The target is CMP deaminase from Paenibacillus.

Target sequence: MSQDELFMREAIKLSKLAVEHGNEPFGAILVKDGEIVFTNENQIYSATDPTFHAEAGLLRRFCEETHITDLHEYTLYSSCEPCYMCSGAMVWTNVGRLVYSASNMELCSILGEQGSPCSQIVFENSHHKPDITAGILREESLSILAAYFSHNTKG

Starting binder sequence: QLEERLDPEEREGLRQALELLAEYFPEEASSFVKSMLAPDDPIGRFRRRYYLIKIRDAETREEKVEIVRFRLEASSRFRRARARRRRRRQ

All structures and effects on binding described here are a prediction model's presumably reasonable guesses, not measurements.

## Candidate 1: p.Ile43Phe + p.Arg77Lys

With p.Ile43Phe + p.Arg77Lys in the starting binder, predicted affinity falls. Binder Ile43, in helix 3, originally rests against target Val37, Phe62 and Thr66. Binder Arg77, in helix 5, touches target Gln3 and hydrogen-bonds to the Gly34 backbone. The variant cannot be placed reliably on the target. Phenylalanine may be too bulky, but either replacement could be responsible, and neither is kept.

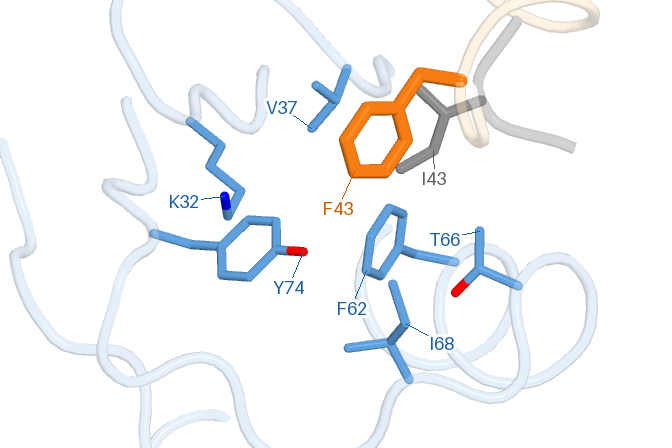
Close-up of p.Ile43Phe, with the old side chain gray, the new one orange, and target residues including Val37, Phe62 and Thr66 blue. These views use one predicted model apiece and draw its polar contacts as dashes; the text goes by what most predictions agree on, which may be fewer bonds.

## Candidate 2: p.Arg47Tyr

The replacement p.Arg47Tyr is computed to be strongly unfavorable and is dropped. Binder Arg47, in helix 3, forms a salt bridge with target Glu35, whereas the variant has no dependable binding position. The cause may be the lost charge or the difficulty of fitting a rigid ring here.

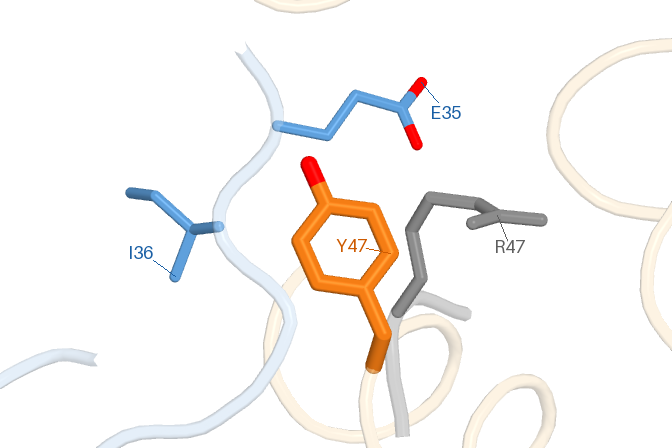
The p.Arg47Tyr variant laid onto the earlier pose, beside target Glu35 and Ile36.

## Candidate 3: p.Ile43Val + p.Phe46Arg

Predicted affinity falls steeply with p.Ile43Val + p.Phe46Arg, so the starting design stays. Binder Phe46, one helical turn from Ile43, covers the target strand from Ile36 to Thr39. No convincing complex emerges for the variant. Shortening one hydrophobic side chain and charging the other plausibly disrupts their shared patch, though the effects cannot be separated.

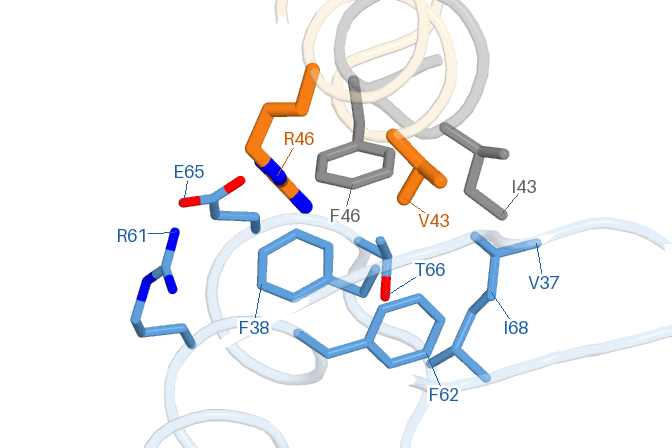
The p.Ile43Val + p.Phe46Arg variant laid onto the earlier pose, near target Val37, Phe38 and Phe62.

## Candidate 4: p.Ile67Val + p.Ala74Thr

With p.Ile67Val + p.Ala74Thr, both in helix 4, predicted affinity rises, making this the best design so far. Binder position 67 has no lasting target contact before or after. Binder Ala74 lies against target Glu35, while Thr74 meets target Leu6 and Phe7 and makes a backbone hydrogen bond to Gln3.

The binder also shifts. Its Phe70 reaches target Glu10, its Ser75 hydrogen-bonds to target Glu35, and its Ser76 to the target Asp33 backbone, while its Arg47 loses the salt bridge. The new seating may explain the gain, but neither replacement can be credited alone.

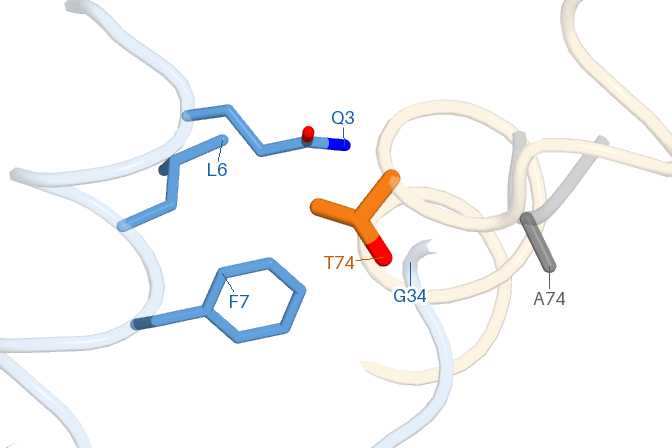
View of p.Ala74Thr, with the old binder laid onto the new pose, near target Gln3, Leu6, Phe7 and Gly34.

## Candidate 5: p.Ile43Val

On its own, p.Ile43Val is computed to be highly unfavorable and is discarded. The binder no longer docks convincingly. Valine is just one carbon smaller than isoleucine, which suggests that the target patch around Val37 and Phe62 requires reach as well as hydrophobicity.

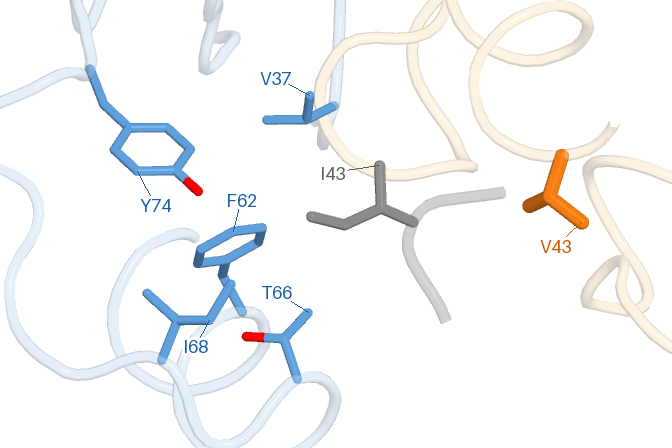
The p.Ile43Val variant laid onto the earlier pose, facing target Val37, Phe62 and Thr66.

## Candidate 6: p.Phe46Gln

Predicted affinity falls sharply with p.Phe46Gln, so phenylalanine stays. Its ring lies across target Val37, Phe38 and Thr39, and with glutamine the binder's placement becomes uncertain. A flexible polar amide probably cannot replace a broad nonpolar face on this strand.

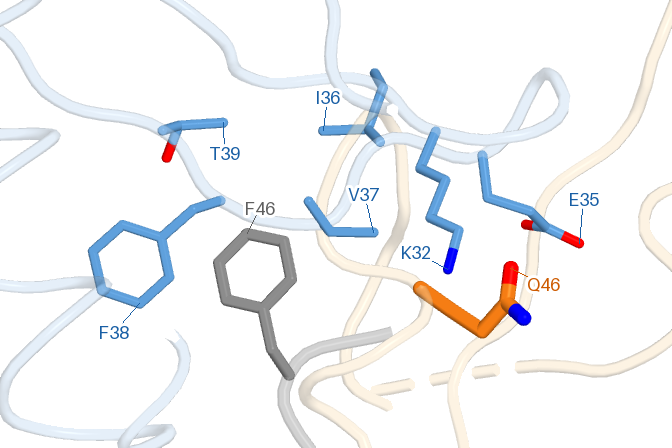
The p.Phe46Gln variant laid onto the earlier pose, along target Val37, Phe38 and Thr39.

## Candidate 7: p.Tyr51Met + p.Arg71Leu

The pair p.Tyr51Met + p.Arg71Leu is computed to be unfavorable and is set aside. Binder Tyr51, in helix 3, only grazes target Ile36, but binder Arg71, in helix 4, forms a salt bridge with target Glu35. Neither new residue holds a contact. Hydrogen bonds from binder Thr74 to target Gln3 and binder Ser75 to target Glu35 also disappear. Depriving Glu35 of polar partners is a plausible cause, although the methionine may contribute.

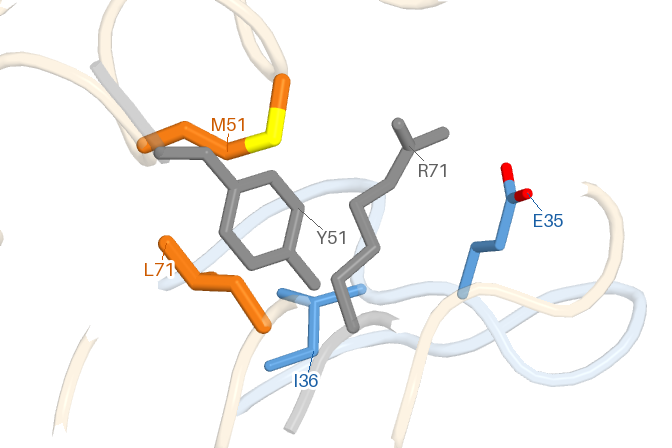
View of p.Tyr51Met + p.Arg71Leu with target Glu35 and Ile36.

## Candidate 8: p.Ile53Thr

Predicted affinity rises with p.Ile53Thr, which is carried forward. Neither side chain at this helix 3 position steadily touches the target. Elsewhere, binder Thr74 gains a hydrogen bond to the target Gly34 backbone, and binder Ser75 settles against target Glu35. The benefit appears indirect, perhaps through an adjustment of the binder's helices.

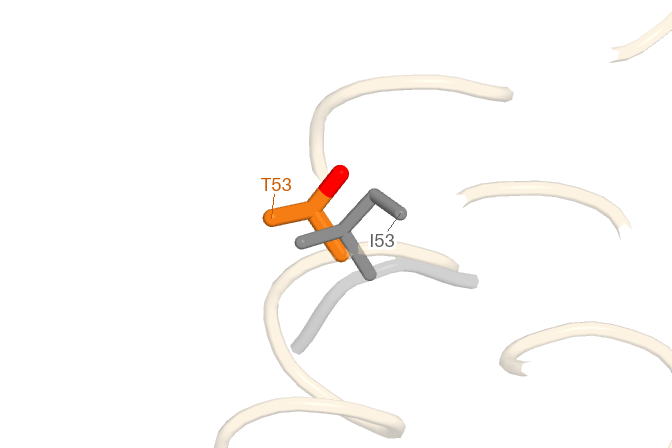
View of p.Ile53Thr, with no target residue near enough to draw.

## Candidate 9: p.Ser76Thr

With p.Ser76Thr, predicted affinity is essentially unchanged, and serine stays. In binder helix 5, both residues lie against target Asp33 and hydrogen-bond to its backbone through their own backbone and side chain. Threonine preserves the hydroxyl, and its extra methyl seems to add little.

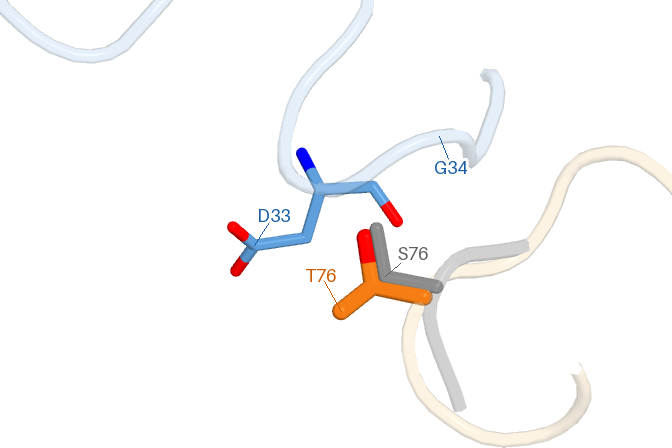
View of p.Ser76Thr beside target Asp33 and Gly34.

## Candidate 10: p.Ile43Phe + p.Tyr50Asp

Combining p.Ile43Phe + p.Tyr50Asp is computed to be very unfavorable, and both are dropped. Binder Ile43 contacts target Val37 and Phe62. Binder Tyr50, also in helix 3, hydrogen-bonds to target Glu10 and covers Ile36 and Thr39. The variant finds no reliable arrangement on the target. Aspartate removes the ring and may repel Glu10, while phenylalanine may crowd its own site.

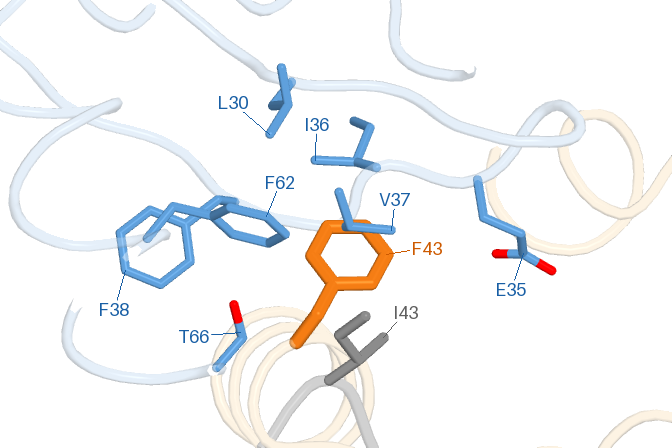
View of p.Ile43Phe, with the variant laid onto the earlier pose, near target Val37, Phe38 and Phe62.

## Candidate 11: p.Ser76Thr + p.Arg77Ala

The combination p.Ser76Thr + p.Arg77Ala is computed to be favorable, and both join the best design so far. Binder Thr76 keeps serine's contacts with target Asp33. Binder Arg77 by now has no persistent target contact, and neither does alanine. Since p.Ser76Thr alone is neutral, the gain probably comes from p.Arg77Ala or the pairing, but the contacts do not explain it.

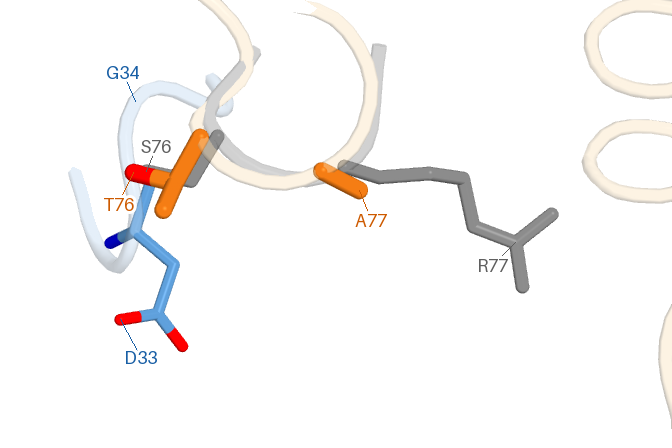
View of p.Ser76Thr + p.Arg77Ala beside target Asp33 and Gly34.

## Candidate 12: p.Tyr50Glu + p.Phe70Asn

With p.Tyr50Glu + p.Phe70Asn, predicted affinity falls greatly, and neither is retained. Binder Phe70, in helix 4, nestles among target Leu6, Phe7, Glu10 and Ile36, sharing the last two with binder Tyr50. Without these rings, the complex is poorly defined. Lost nonpolar packing and a new negative charge near target Glu10 could both contribute.

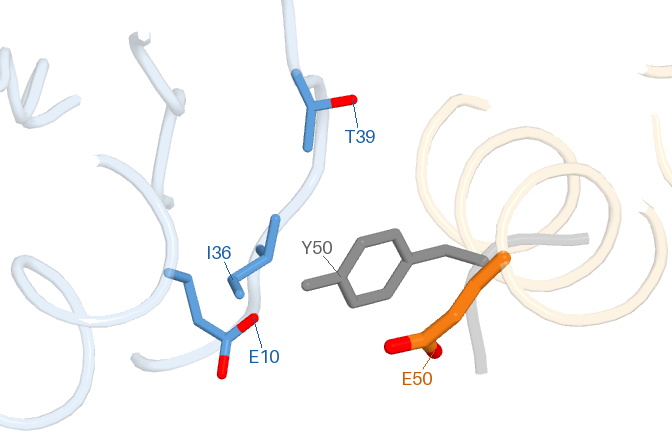
View of p.Tyr50Glu with target Glu10, Ile36 and Thr39.

## Candidate 13: p.Leu18Arg + p.Glu28Asp

Predicted affinity rises with p.Leu18Arg + p.Glu28Asp, and both are kept. These positions, in binder helices 1 and 2, make no sustained target contact before or after. Binder Arg71 now nestles against its salt-bridge partner, target Glu35, but the contacts do not show how either replacement helps.

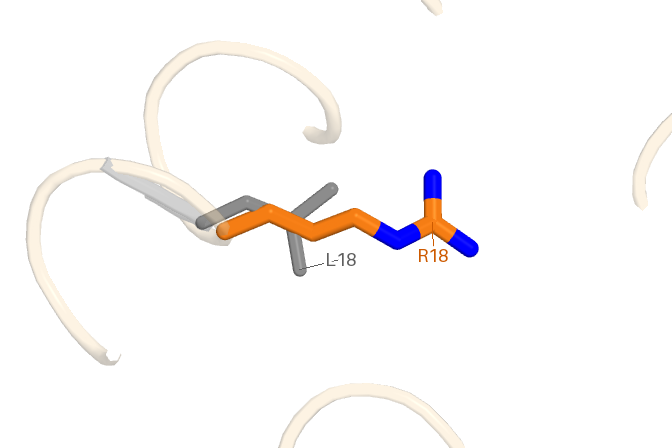
View of p.Leu18Arg, with no target residue close enough to show.

## Candidate 14: p.Thr74Asn + p.Arg79His

Together, p.Thr74Asn + p.Arg79His are computed to be strongly unfavorable and are discarded. Binder Thr74 touches target Phe7 and hydrogen-bonds to the Gly34 backbone, and asparagine trades both for a hydrogen bond to target Gln3. In helix 5, binder position 79 loses its faint contact with that glutamine. At target Glu35, binder Arg47 regains its salt bridge while Arg71 loses its packing. Threonine's combination of methyl and hydroxyl may suit this site, though its effect is not isolated.

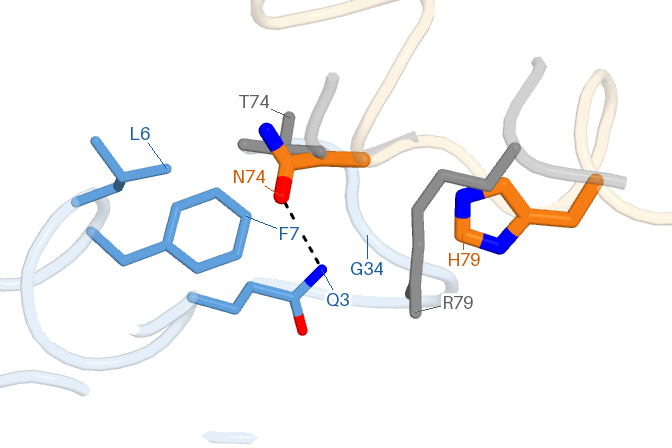
View of p.Thr74Asn + p.Arg79His with target Gln3, Leu6, Phe7 and Gly34.

## Candidate 15: p.Phe46His + p.Arg79Thr

With p.Phe46His + p.Arg79Thr, predicted affinity falls, so neither is adopted. Binder His46 still touches target Phe38 and adds a hydrogen bond to Glu65, but gives up Ile36, Val37 and Thr39. Binder Thr79 loses the light contact with target Gln3.

Binder Ile43 gains target Ile68 and binder Arg47 pairs with target Glu35, while binder Pro42 and Arg71 lose packing against target Glu65 and Glu35, respectively. The new contacts may not compensate for reduced coverage of the strand, although position 79 could also matter.

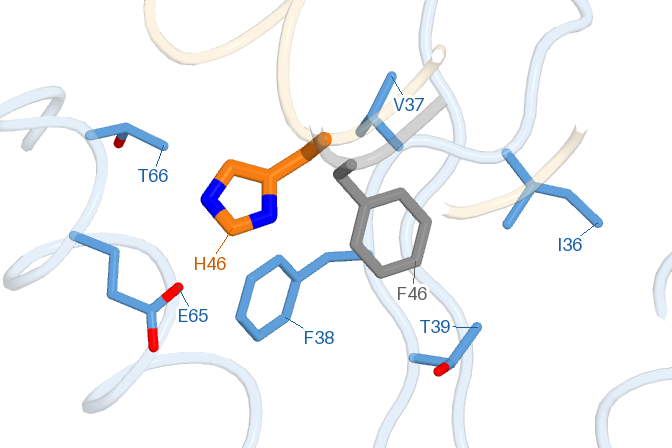
View of p.Phe46His with target Ile36 to Thr39, Glu65 and Thr66.

## Candidate 16: p.Tyr50Arg + p.Arg79Lys

The pair p.Tyr50Arg + p.Arg79Lys is computed to be unfavorable and is not kept. Binder Arg50 forms a salt bridge with target Glu10 and still touches Ile36, but loses Thr39. Binder Lys79 hydrogen-bonds to target Gln3. Meanwhile, binder Lys54 loses its own bridge to target Glu10, so arginine may merely displace an existing partner while sacrificing ring packing. The lysine replacement's share is unknown.

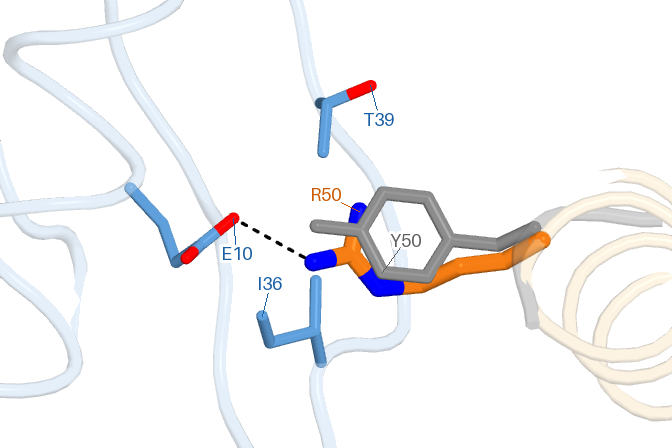
View of p.Tyr50Arg with target Glu10, Ile36 and Thr39.

## Candidate 17: p.Arg71Tyr

Predicted affinity holds about steady with p.Arg71Tyr, and arginine stays. Binder Tyr71 still lies against target Glu35, with a hydrogen bond in place of the salt bridge, and binder Arg47 takes up the charge pairing. This glutamate apparently accepts different arrangements of polar partners.

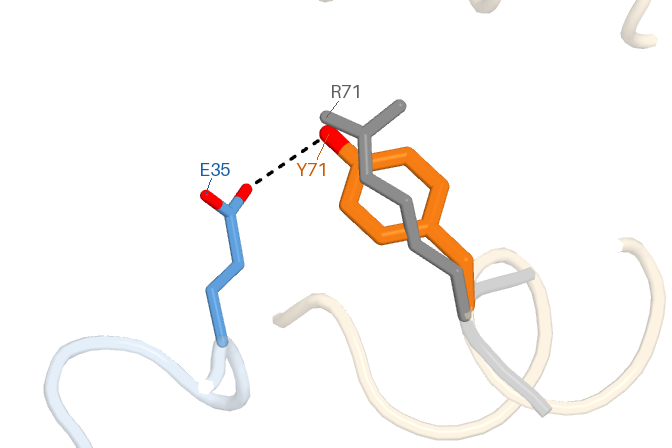
View of p.Arg71Tyr beside target Glu35.

## Candidate 18: p.Ser75Thr + p.Arg79Thr

With p.Ser75Thr + p.Arg79Thr, predicted affinity falls sharply, and both are dropped. Ser75, in a binder loop, makes a backbone-to-backbone hydrogen bond with target Gly34 and hydrogen-bonds to Glu35, whereas Thr75 merely brushes Glu35. Binder position 79 again loses target Gln3, and at target Glu35, binder Arg47 gains a bridge while Arg71 loses packing. Threonine's branch may not fit this close approach, but the replacements are not tested separately.

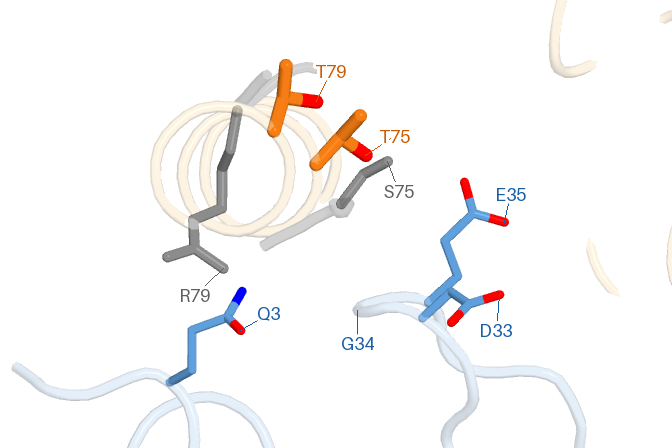
View of p.Ser75Thr + p.Arg79Thr with target Gln3, Asp33, Gly34 and Glu35.

## What the predictions favor

Candidate 13 is the best overall, with predicted affinity far above that of the start. It carries p.Leu18Arg + p.Glu28Asp + p.Ile53Thr + p.Ile67Val + p.Ala74Thr + p.Ser76Thr + p.Arg77Ala.

Final binder sequence: QLEERLDPEEREGLRQARELLAEYFPEDASSFVKSMLAPDDPIGRFRRRYYLTKIRDAETREEKVEVVRFRLETSTAFRRARARRRRRRQ

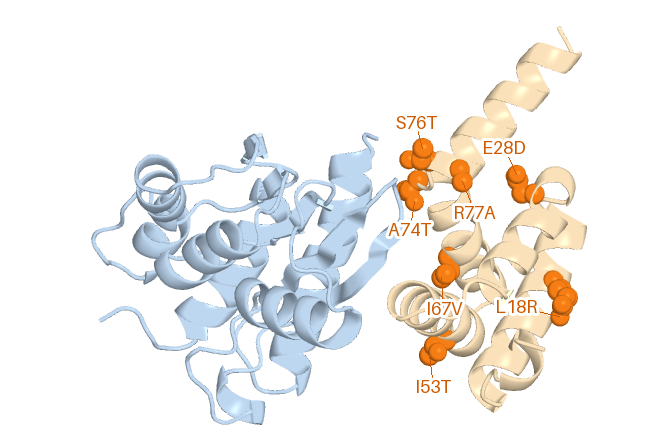
The whole final complex, with the target pale blue, the binder pale orange, and side chains that differ from the start as orange spheres.

The predictions favor a closely fitted hydrophobic core. Binder Ile43 meets target Val37 and Phe62, with binder Pro42 alongside on target Glu65 and Thr66. Aromatic rings at binder positions 46, 50 and 70 cover the target's Ile36 to Thr39 strand and its helix bearing Leu6 and Phe7.

Around this core, they favor polar partners for the target's acids: binder Tyr50 and Lys54 for Glu10, and binder Ser75 with arginine or tyrosine at 71 for Glu35. Small hydroxyl residues on the binder, namely Thr74, Ser75 and serine or threonine at 76, suit the target's Asp33 and Gly34 loop. Replacements outside the interface can also raise predicted affinity.

They disfavor resizing binder Ile43, exchanging the core rings for polar or charged groups, leucine at 71, asparagine at 74 and threonine at 75. Every candidate replacing binder Arg79 also fares worse. Most of these warnings come from paired replacements, so among the final contacts, the firmest predicted preferences are isoleucine at binder position 43 and phenylalanine at 46.